Tuning a nanobody against a MIP18 family-like domain

The starting design is a nanobody of 119 residues, modelled with its CDR3 lying across a helix and a loop of a MIP18 family-like domain-containing protein, and its CDR2 touching nearby loops.

Target sequence: MEQMQQVNPLLEYLKEVYDPELGVNIVDLGLVYEVQEEPERVSVRMTLTTPGCPLHDTILGAVKWVLQEHTDHKDVDVQLVWEPQWSPDMMSKEAKEMLGYF

Starting nanobody: QVQLVESGGGLVQAGGSLRLSCAASGITISDYDMGWYRQAPGKERELVAGIEIVLDRTYYADSVKGRFTISRDNAKNTVYLQMNSLKPEDTAVYYCAAAPPGVRRPKYWGQGTQVTVSS

Predicted starting complex, target first:
Amino acid sequence: MEQMQQVNPLLEYLKEVYDPELGVNIVDLGLVYEVQEEPERVSVRMTLTTPGCPLHDTILGAVKWVLQEHTDHKDVDVQLVWEPQWSPDMMSKEAKEMLGYF
Amino acid sequence: QVQLVESGGGLVQAGGSLRLSCAASGITISDYDMGWYRQAPGKERELVAGIEIVLDRTYYADSVKGRFTISRDNAKNTVYLQMNSLKPEDTAVYYCAAAPPGVRRPKYWGQGTQVTVSS
């Protein structure tokens, strides 16, 4: 996927959420598949690097809180999905360099 | 109601020491990444020291590394900043802050305590 969303402020807000073990924000990790503001809610479709991640609740809670703070929507729907399966190729160039995936 | 209340600031001579305390209520500090920020007149607020709960990592700004130590006492729900070998450039208002783990944006801030280091 070479096409980047150019004007989606929700993705910029989500850069405040980091994977605590990797130290890289979830957008640069390629974990956010979709995020959109709807009339009564914000909806997010995202994944994790592994299905059994012990930080699952931490990351999802952080996503919910960050979007609530920036959009004034209390209803944030975070959908955790496993398709497409995440791979390191989904990371930005910057994230690959930080983590040693050249 | 969440409150972070800083104490321990004051006037100290260069080379001296101070210990700041941040008493938290309304949250449990072991559930948050805790940090100390400072803001000198005419400058932007900067992170000075932090504790991340996930990996129990500490962070120090280069300007204070080796001189400042952050710690926490979960039983007292209190975070500390031990400041040794103080310099006039450490003069600032010091703020305690709490961020949810996984977020690089503090959710809660204290009102700050003034530290003034005289030459």
């Amino acid at each position: 996927m070479e096409q980047m969303q150019q004007v989606n402020p929700l993705l910029e807000y989500l850069k405040e959420v980091y994977d605590p073990e990797l130290g890289v924000n979830i957008v640069d990790l390629g974990l956010v598949y979709e995020v959109q503001e709807e009339p009564e809610r914000v909806s997010v479709r995202m994944t994790l690097t592994t299905p059994g991640c012990p930080l699952h609740d931490t990351i999802l809670g952080a996503v919910k809180w960050v979007l609530q703070e920036h959009t004034d929507h209390k209803d944030v729907d975070v959908q955790l999905v496993w398709e497409p399966q995440w791979s390191p190729d989904m990371m930005s160039k910057e994230a690959k360099e930080m983590l040693g995936y050249f | 109601q969440v409150q972070l209340v800083e104490s321990g600031g004051g006037l100290v001579q260069a080379g001296g020491s101070l210990r700041l305390s941040c008493a938290a209520s309304g949250i449990t500090i072991s559930d948050y990444d805790m940090g100390w920020y400072r803001q000198a007149p005419g400058k932007e607020r900067e992170l000075v020291a932090g504790i991340e709960i996930v990996l129990d990592r500490t962070y120090y700004a280069d300007s204070v590394k080796g001189r400042f130590t952050i710690s926490r006492d979960n039983a007292k729900n209190t975070v500390y900043l031990q400041m040794n070998s103080l310099k006039p450039e450490d003069t600032a208002v010091y703020y305690c802050a709490a961020a949810p783990p996984g977020v690089r944006r503090p959710k809660y801030w204290g009102q700050g305590t003034q530290v003034t280091v005289s030459s």

All structures and binding effects here are predictions from computer-generated interfaces, not measurements. Numbering runs sequentially along each chain and follows no antibody scheme.

In CDR3, G102 and R104 form backbone hydrogen bonds with the target's Y18 and E16, and R105 makes a salt bridge to that E16. The binder's P100, V103, R105 and K107 gather around the target's W65, while P101 rests on the target's T58. In CDR2, V54 meets the target's P20 and L55. Every mutation below is in the binder, and each variant is compared with the parent, the best design up to that point.

Would L55N+R105Y be a gain or a loss for binding? A large predicted loss. In the parent, binder L55 grazes the target's P20 and E21, and R105 lies against the target's E16 and W65. The variant finds no reliable docking position, so its contacts cannot be read and neither mutation can be singled out.

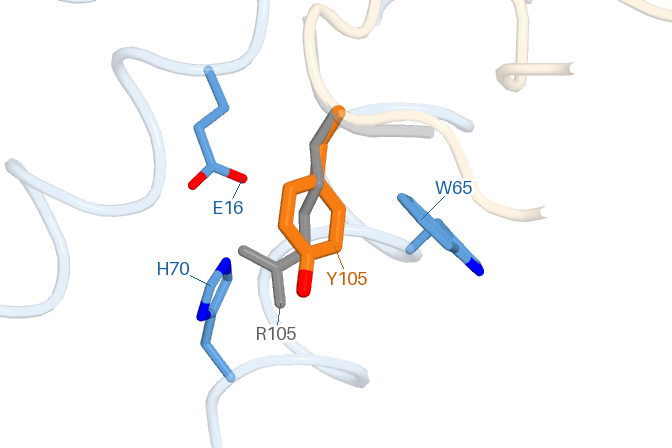
R105Y beside the target's E16, W65 and H70, with the old side chain in gray, the new one in orange and target residues in blue. In every panel, a dashed line is a polar contact in that particular model; the description keeps to bonds found in a majority of the models.

Can you tell whether V54F+K107I improves affinity? No, predicted affinity drops. F54 meets the target's P20 and L55 as valine did, and I107 still leans on the target's W65. The ring may be too bulky, or the lysine's charge may be missed, but the contacts do not say.

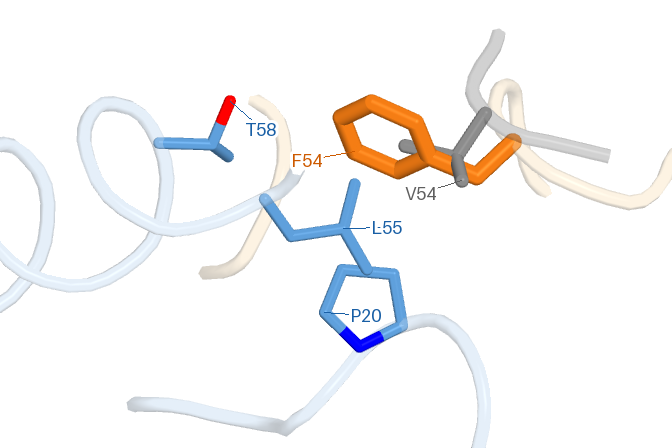
V54F with the target's P20, L55 and T58.

What would you predict for P100F+R105E? Complex formation is predicted to be favoured. Proline touched only the target's W65, whereas F100 spreads over A62 too, plausibly covering more of the helix. E105 gives up the salt bridge and the W65 contact, and just brushes the target's E16. Elsewhere, binder E52 gains a hydrogen bond to the target's Y18, and binder L55 settles on P20. The credit cannot be divided, and both mutations enter the parent.

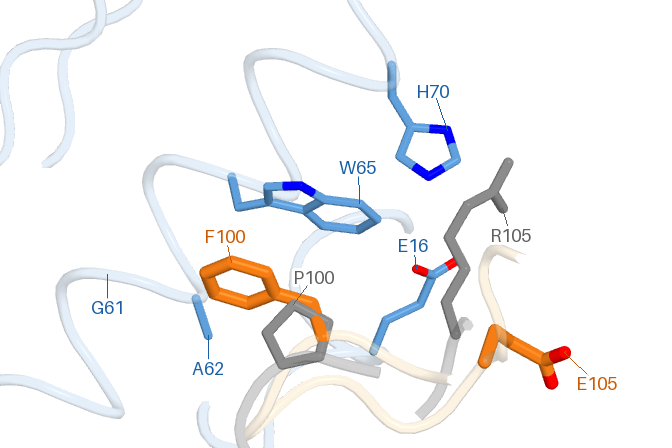
P100F+R105E with the target's E16, G61, A62, W65 and H70.

What does V54I do to affinity? It lowers it, in the prediction. Valine in this parent touches the target's P20 and T58, but isoleucine keeps only T58. Even one extra carbon seems awkward to fit here.

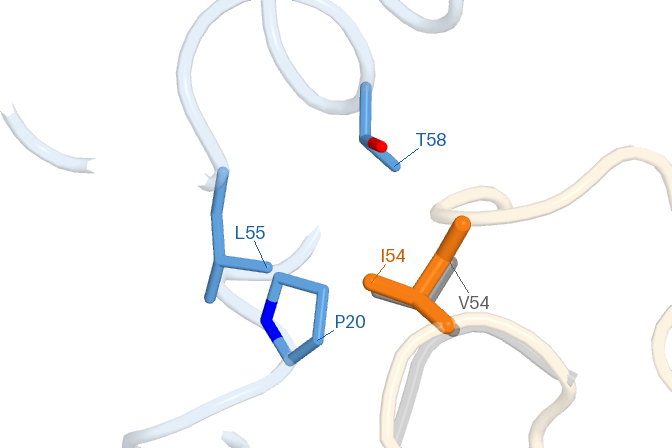
V54I with the target's P20, L55 and T58.

Is L55H+G102L a gain or a loss? Neither, by the model. H55 trades packing on the target's P20 and E21 for a hydrogen bond to E21. L102 keeps the backbone bond to the target's Y18 and adds contact with P20, T58 and I59, while binder V54 loses its hold on T58. These changes may cancel, and the parent stays.

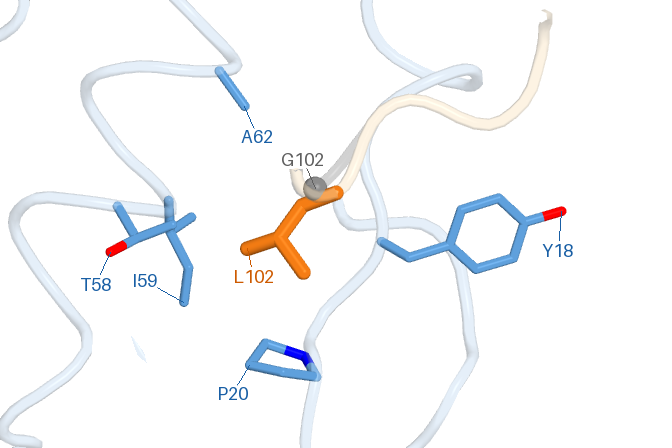
G102L with the target's Y18, P20, T58, I59 and A62.

Does P101H improve affinity? No, computed affinity falls. Proline here skims the target's T58 and A62, and histidine presses on T58 alone. Closer contact brings no benefit, perhaps because a ring of that size fits poorly against the helix.

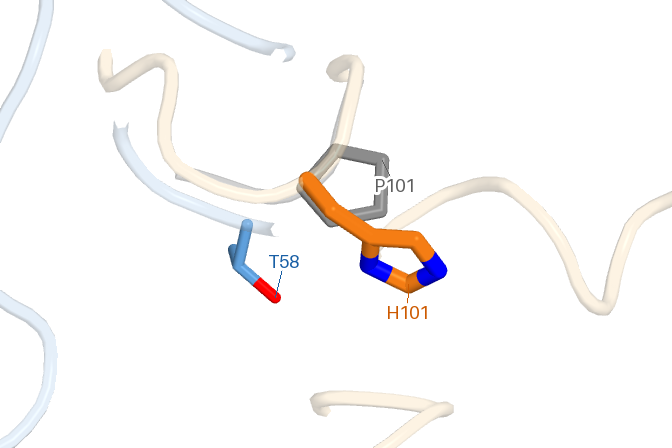
P101H with the target's T58.

How would F100Y+E105H affect complex formation? It is predicted to be essentially unaffected. Y100 adds the target's G61 to the A62 and W65 contacts, and binder E52 now packs against the target's Y18. H105 is as loosely engaged with the target's E16 as glutamate was. The pair is not kept.

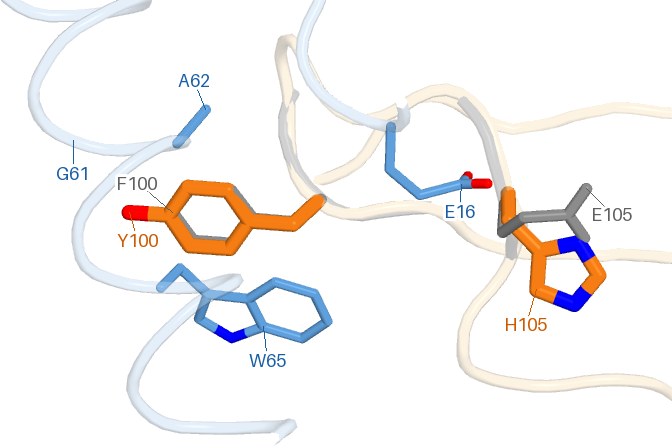
F100Y+E105H with the target's E16, G61, A62 and W65.

What does G102Y do to affinity? It lowers the predicted affinity sharply. The backbone bond to the target's Y18 survives, and the new ring reaches the target's P20, L55, T58 and I59. However, binder D33 and E52 both lose hydrogen bonds to Y18, and binder V54 leaves T58. The tyrosine probably wins its contacts by displacing its neighbours.

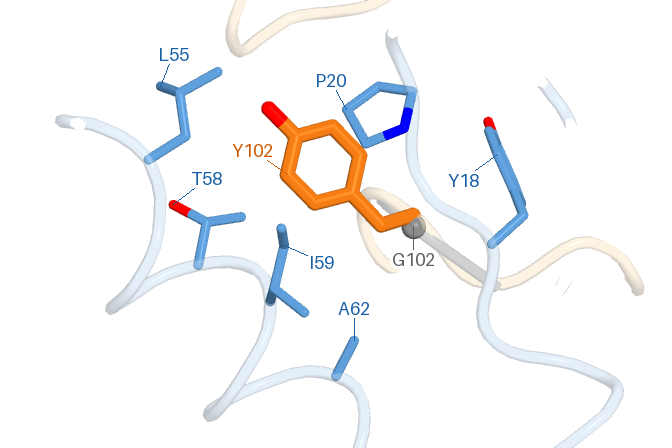
G102Y with the target's Y18, P20, L55, T58, I59 and A62.

Would V54S be a gain or a loss? A predicted gain. Serine gives up valine's contact with the target's P20 but stays on T58 and hydrogen-bonds to it. Binder L55 now reaches the target's own L55, although binder E52 loses its bond to the target's Y18. A small side chain may let CDR2 sit more comfortably, and S54 is carried forward.

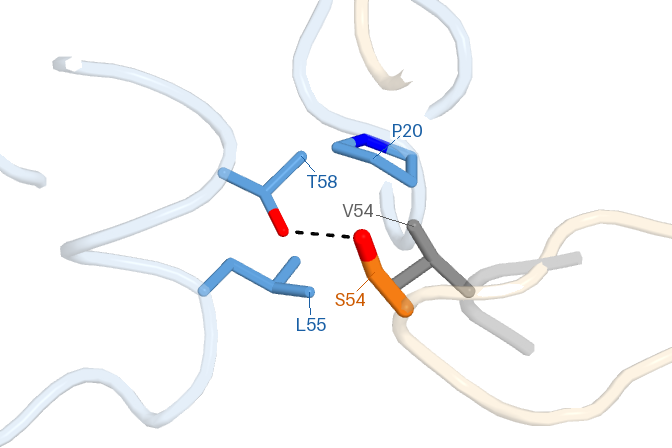
V54S with the target's P20, L55 and T58.

Can you tell whether S54Q improves affinity? No, the modelled affinity drops. Glutamine lies against the target's L55 and T58 without serine's hydrogen bond, and the return of binder E52's bond to the target's Y18 does not compensate. Polarity alone seems insufficient when the side chain is this long.

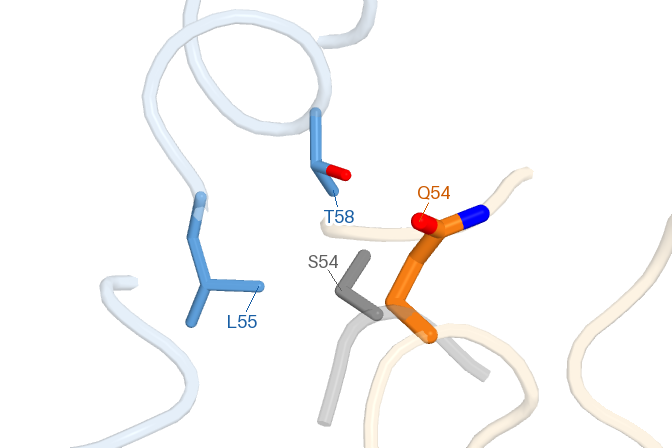
S54Q with the target's L55 and T58.

What outcome do you expect from E52S? Complex formation is predicted to be disfavoured. Glutamate rests on the target's P20, while serine makes no lasting contact with the target. Shortening this side chain probably leaves a gap.

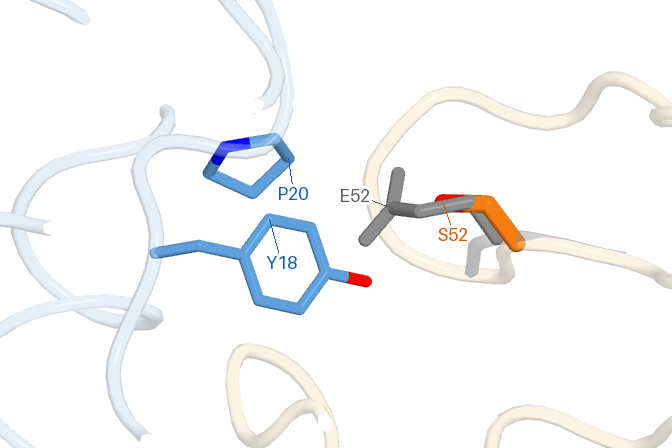
E52S with the target's Y18 and P20.

What does G102H+V103A do to affinity? The prediction is a steep fall. The parent's G102 bonds to the target's Y18 backbone, and V103 nestles among the target's A62, W65 and V66. The variant has no dependable bound arrangement. Crowding at 102 and lost hydrophobic packing at 103 are both plausible causes, but cannot be separated.

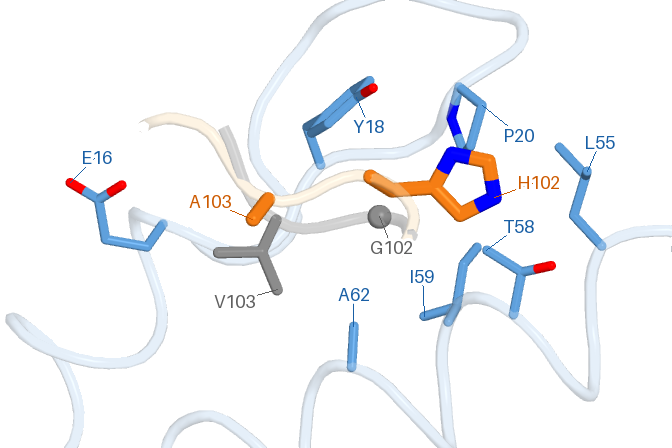
G102H+V103A laid onto the parent's pose, with the target's E16, Y18, P20, L55, T58, I59 and A62.

Would E52I be a gain or a loss? A gain, as computed. Glutamate packed on the target's P20, yet isoleucine only grazes Y18 and P20. Binder S54 also loses its hydrogen bond to the target's T58, and binder L55 its contact with E21. The contacts do not explain the improvement, though removing a charge beside the target's Y18 and P20 while keeping some bulk could help. I52 joins the parent.

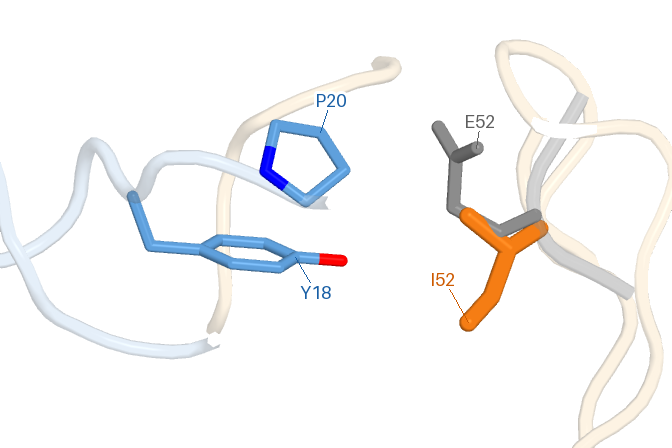
E52I with the target's Y18 and P20.

Does P101S improve affinity? No, predicted affinity is steady. Serine skims the target's T58 and A62 just as proline does. Binder L55 and V103 pick up the target's E21 and E16 respectively, while binder E105 loses both a backbone hydrogen bond to E16 and its closeness to that like charge. Proline's rigidity appears dispensable, but the parent retains it.

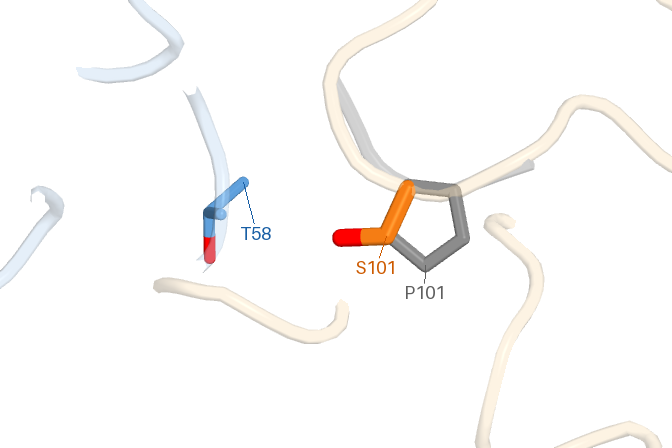
P101S with the target's T58.

What would you predict for F100Y on its own? Complex formation should be about the same, according to the model. Both rings cover the target's A62 and W65, so the hydroxyl seems to add nothing. F100 remains.

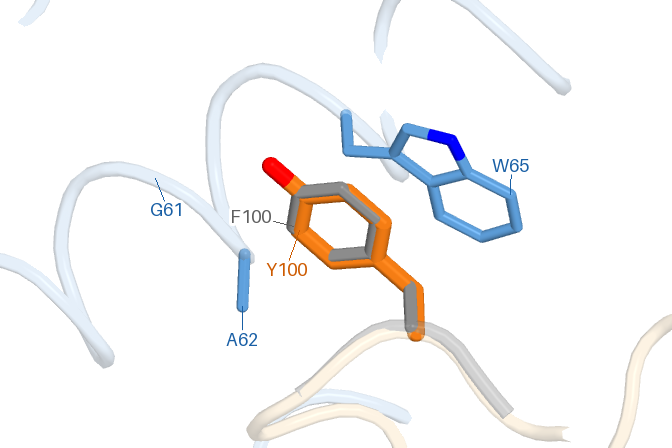
F100Y with the target's G61, A62 and W65.

What does S54F do to affinity? It lowers the computed affinity greatly. Serine sits on the target's T58, whereas phenylalanine leaves it for the target's P54 and L55. The ring is probably too large for the space beside T58.

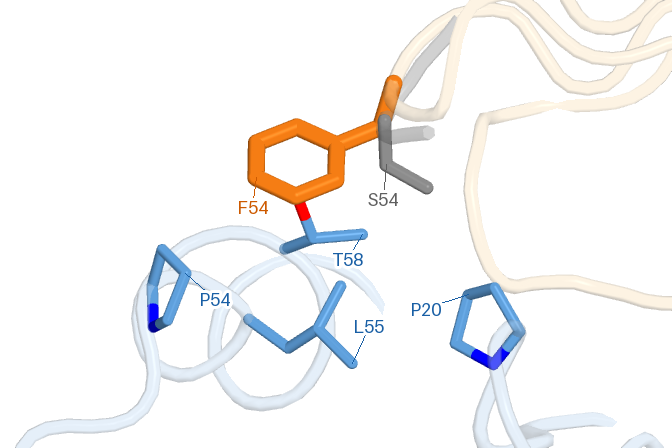
S54F with the target's P20, P54, L55 and T58.

Is S54V a gain or a loss? Neither is predicted. Valine keeps the target's T58 and adds its P20 and L55, while binder L55 loses contact with the target's L55. Serine's earlier advantage therefore seems to depend on its surroundings: with I52 present and the T58 hydrogen bond gone, either small residue serves. S54 stays.

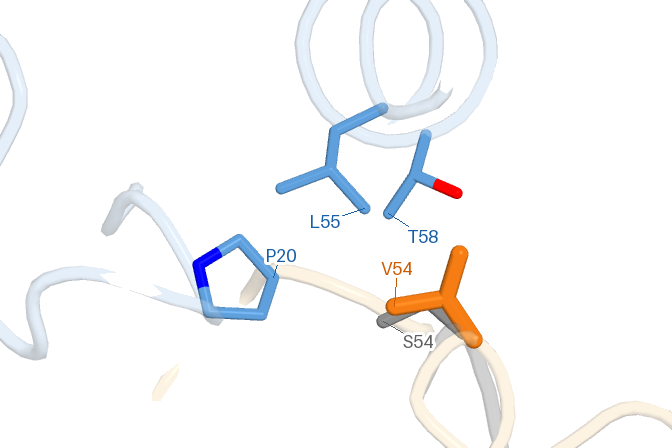
S54V with the target's P20, L55 and T58.

Can you tell whether F100H improves affinity? No, expected affinity holds steady. Histidine lets go of the target's A62 but still lies against W65, suggesting that a flat ring beside the tryptophan is enough. The parent is unchanged.

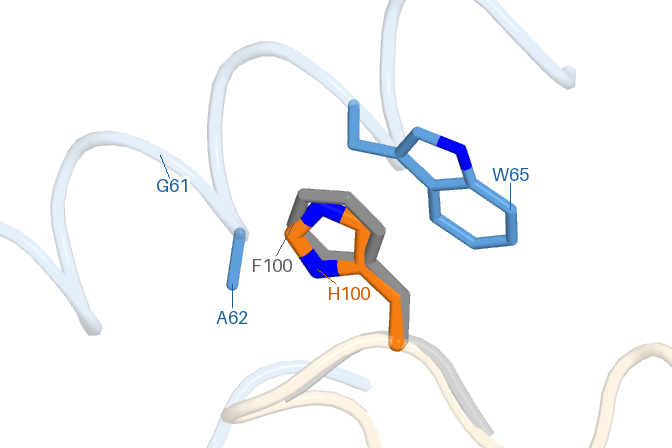
F100H with the target's G61, A62 and W65.

The best design overall carries E52I+V54S+P100F+R105E. It is predicted to bind far better than the starting nanobody, and its interface is modelled with confidence.

Final sequence: QVQLVESGGGLVQAGGSLRLSCAASGITISDYDMGWYRQAPGKERELVAGIIISLDRTYYADSVKGRFTISRDNAKNTVYLQMNSLKPEDTAVYYCAAAFPGVREPKYWGQGTQVTVSS

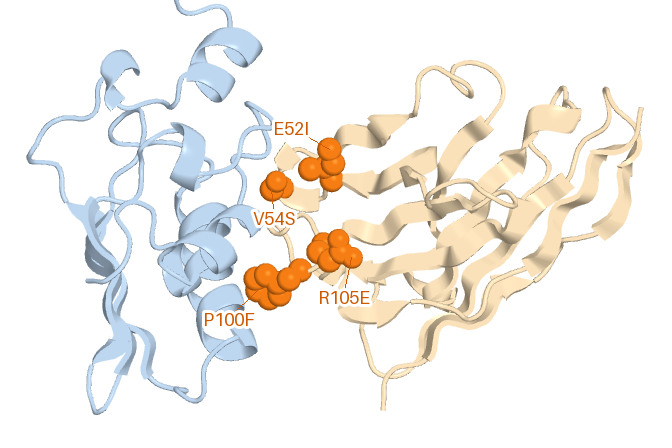
The whole final complex, with the target in pale blue, the binder in pale orange and side chains that differ from the start as orange spheres.

For this target, the predictions favour a CDR3 anchored by backbone hydrogen bonds, from G102 to the target's Y18 and from R104 to its E16 and G23. Beside these, hydrophobic V103 covers the target's A62, W65 and V66, although its contribution was never isolated. Position 100 accepts phenylalanine, tyrosine or histidine against W65. At the edges of the final model, binder K107 and R57 form salt bridges with the target's E69 and E21, while position 105 can do without one.

In CDR2, the predictions prefer isoleucine at 52 and a small residue, serine or valine, at 54, with binder L55 resting on the target's P20 and L55. They argue against shrinking 52 to serine, putting anything larger than valine at 54, or placing histidine at 101 or an aromatic ring at 102. Around the target's P20 and T58, compact side chains that leave their neighbours in place tend to fare better than large ones that touch more.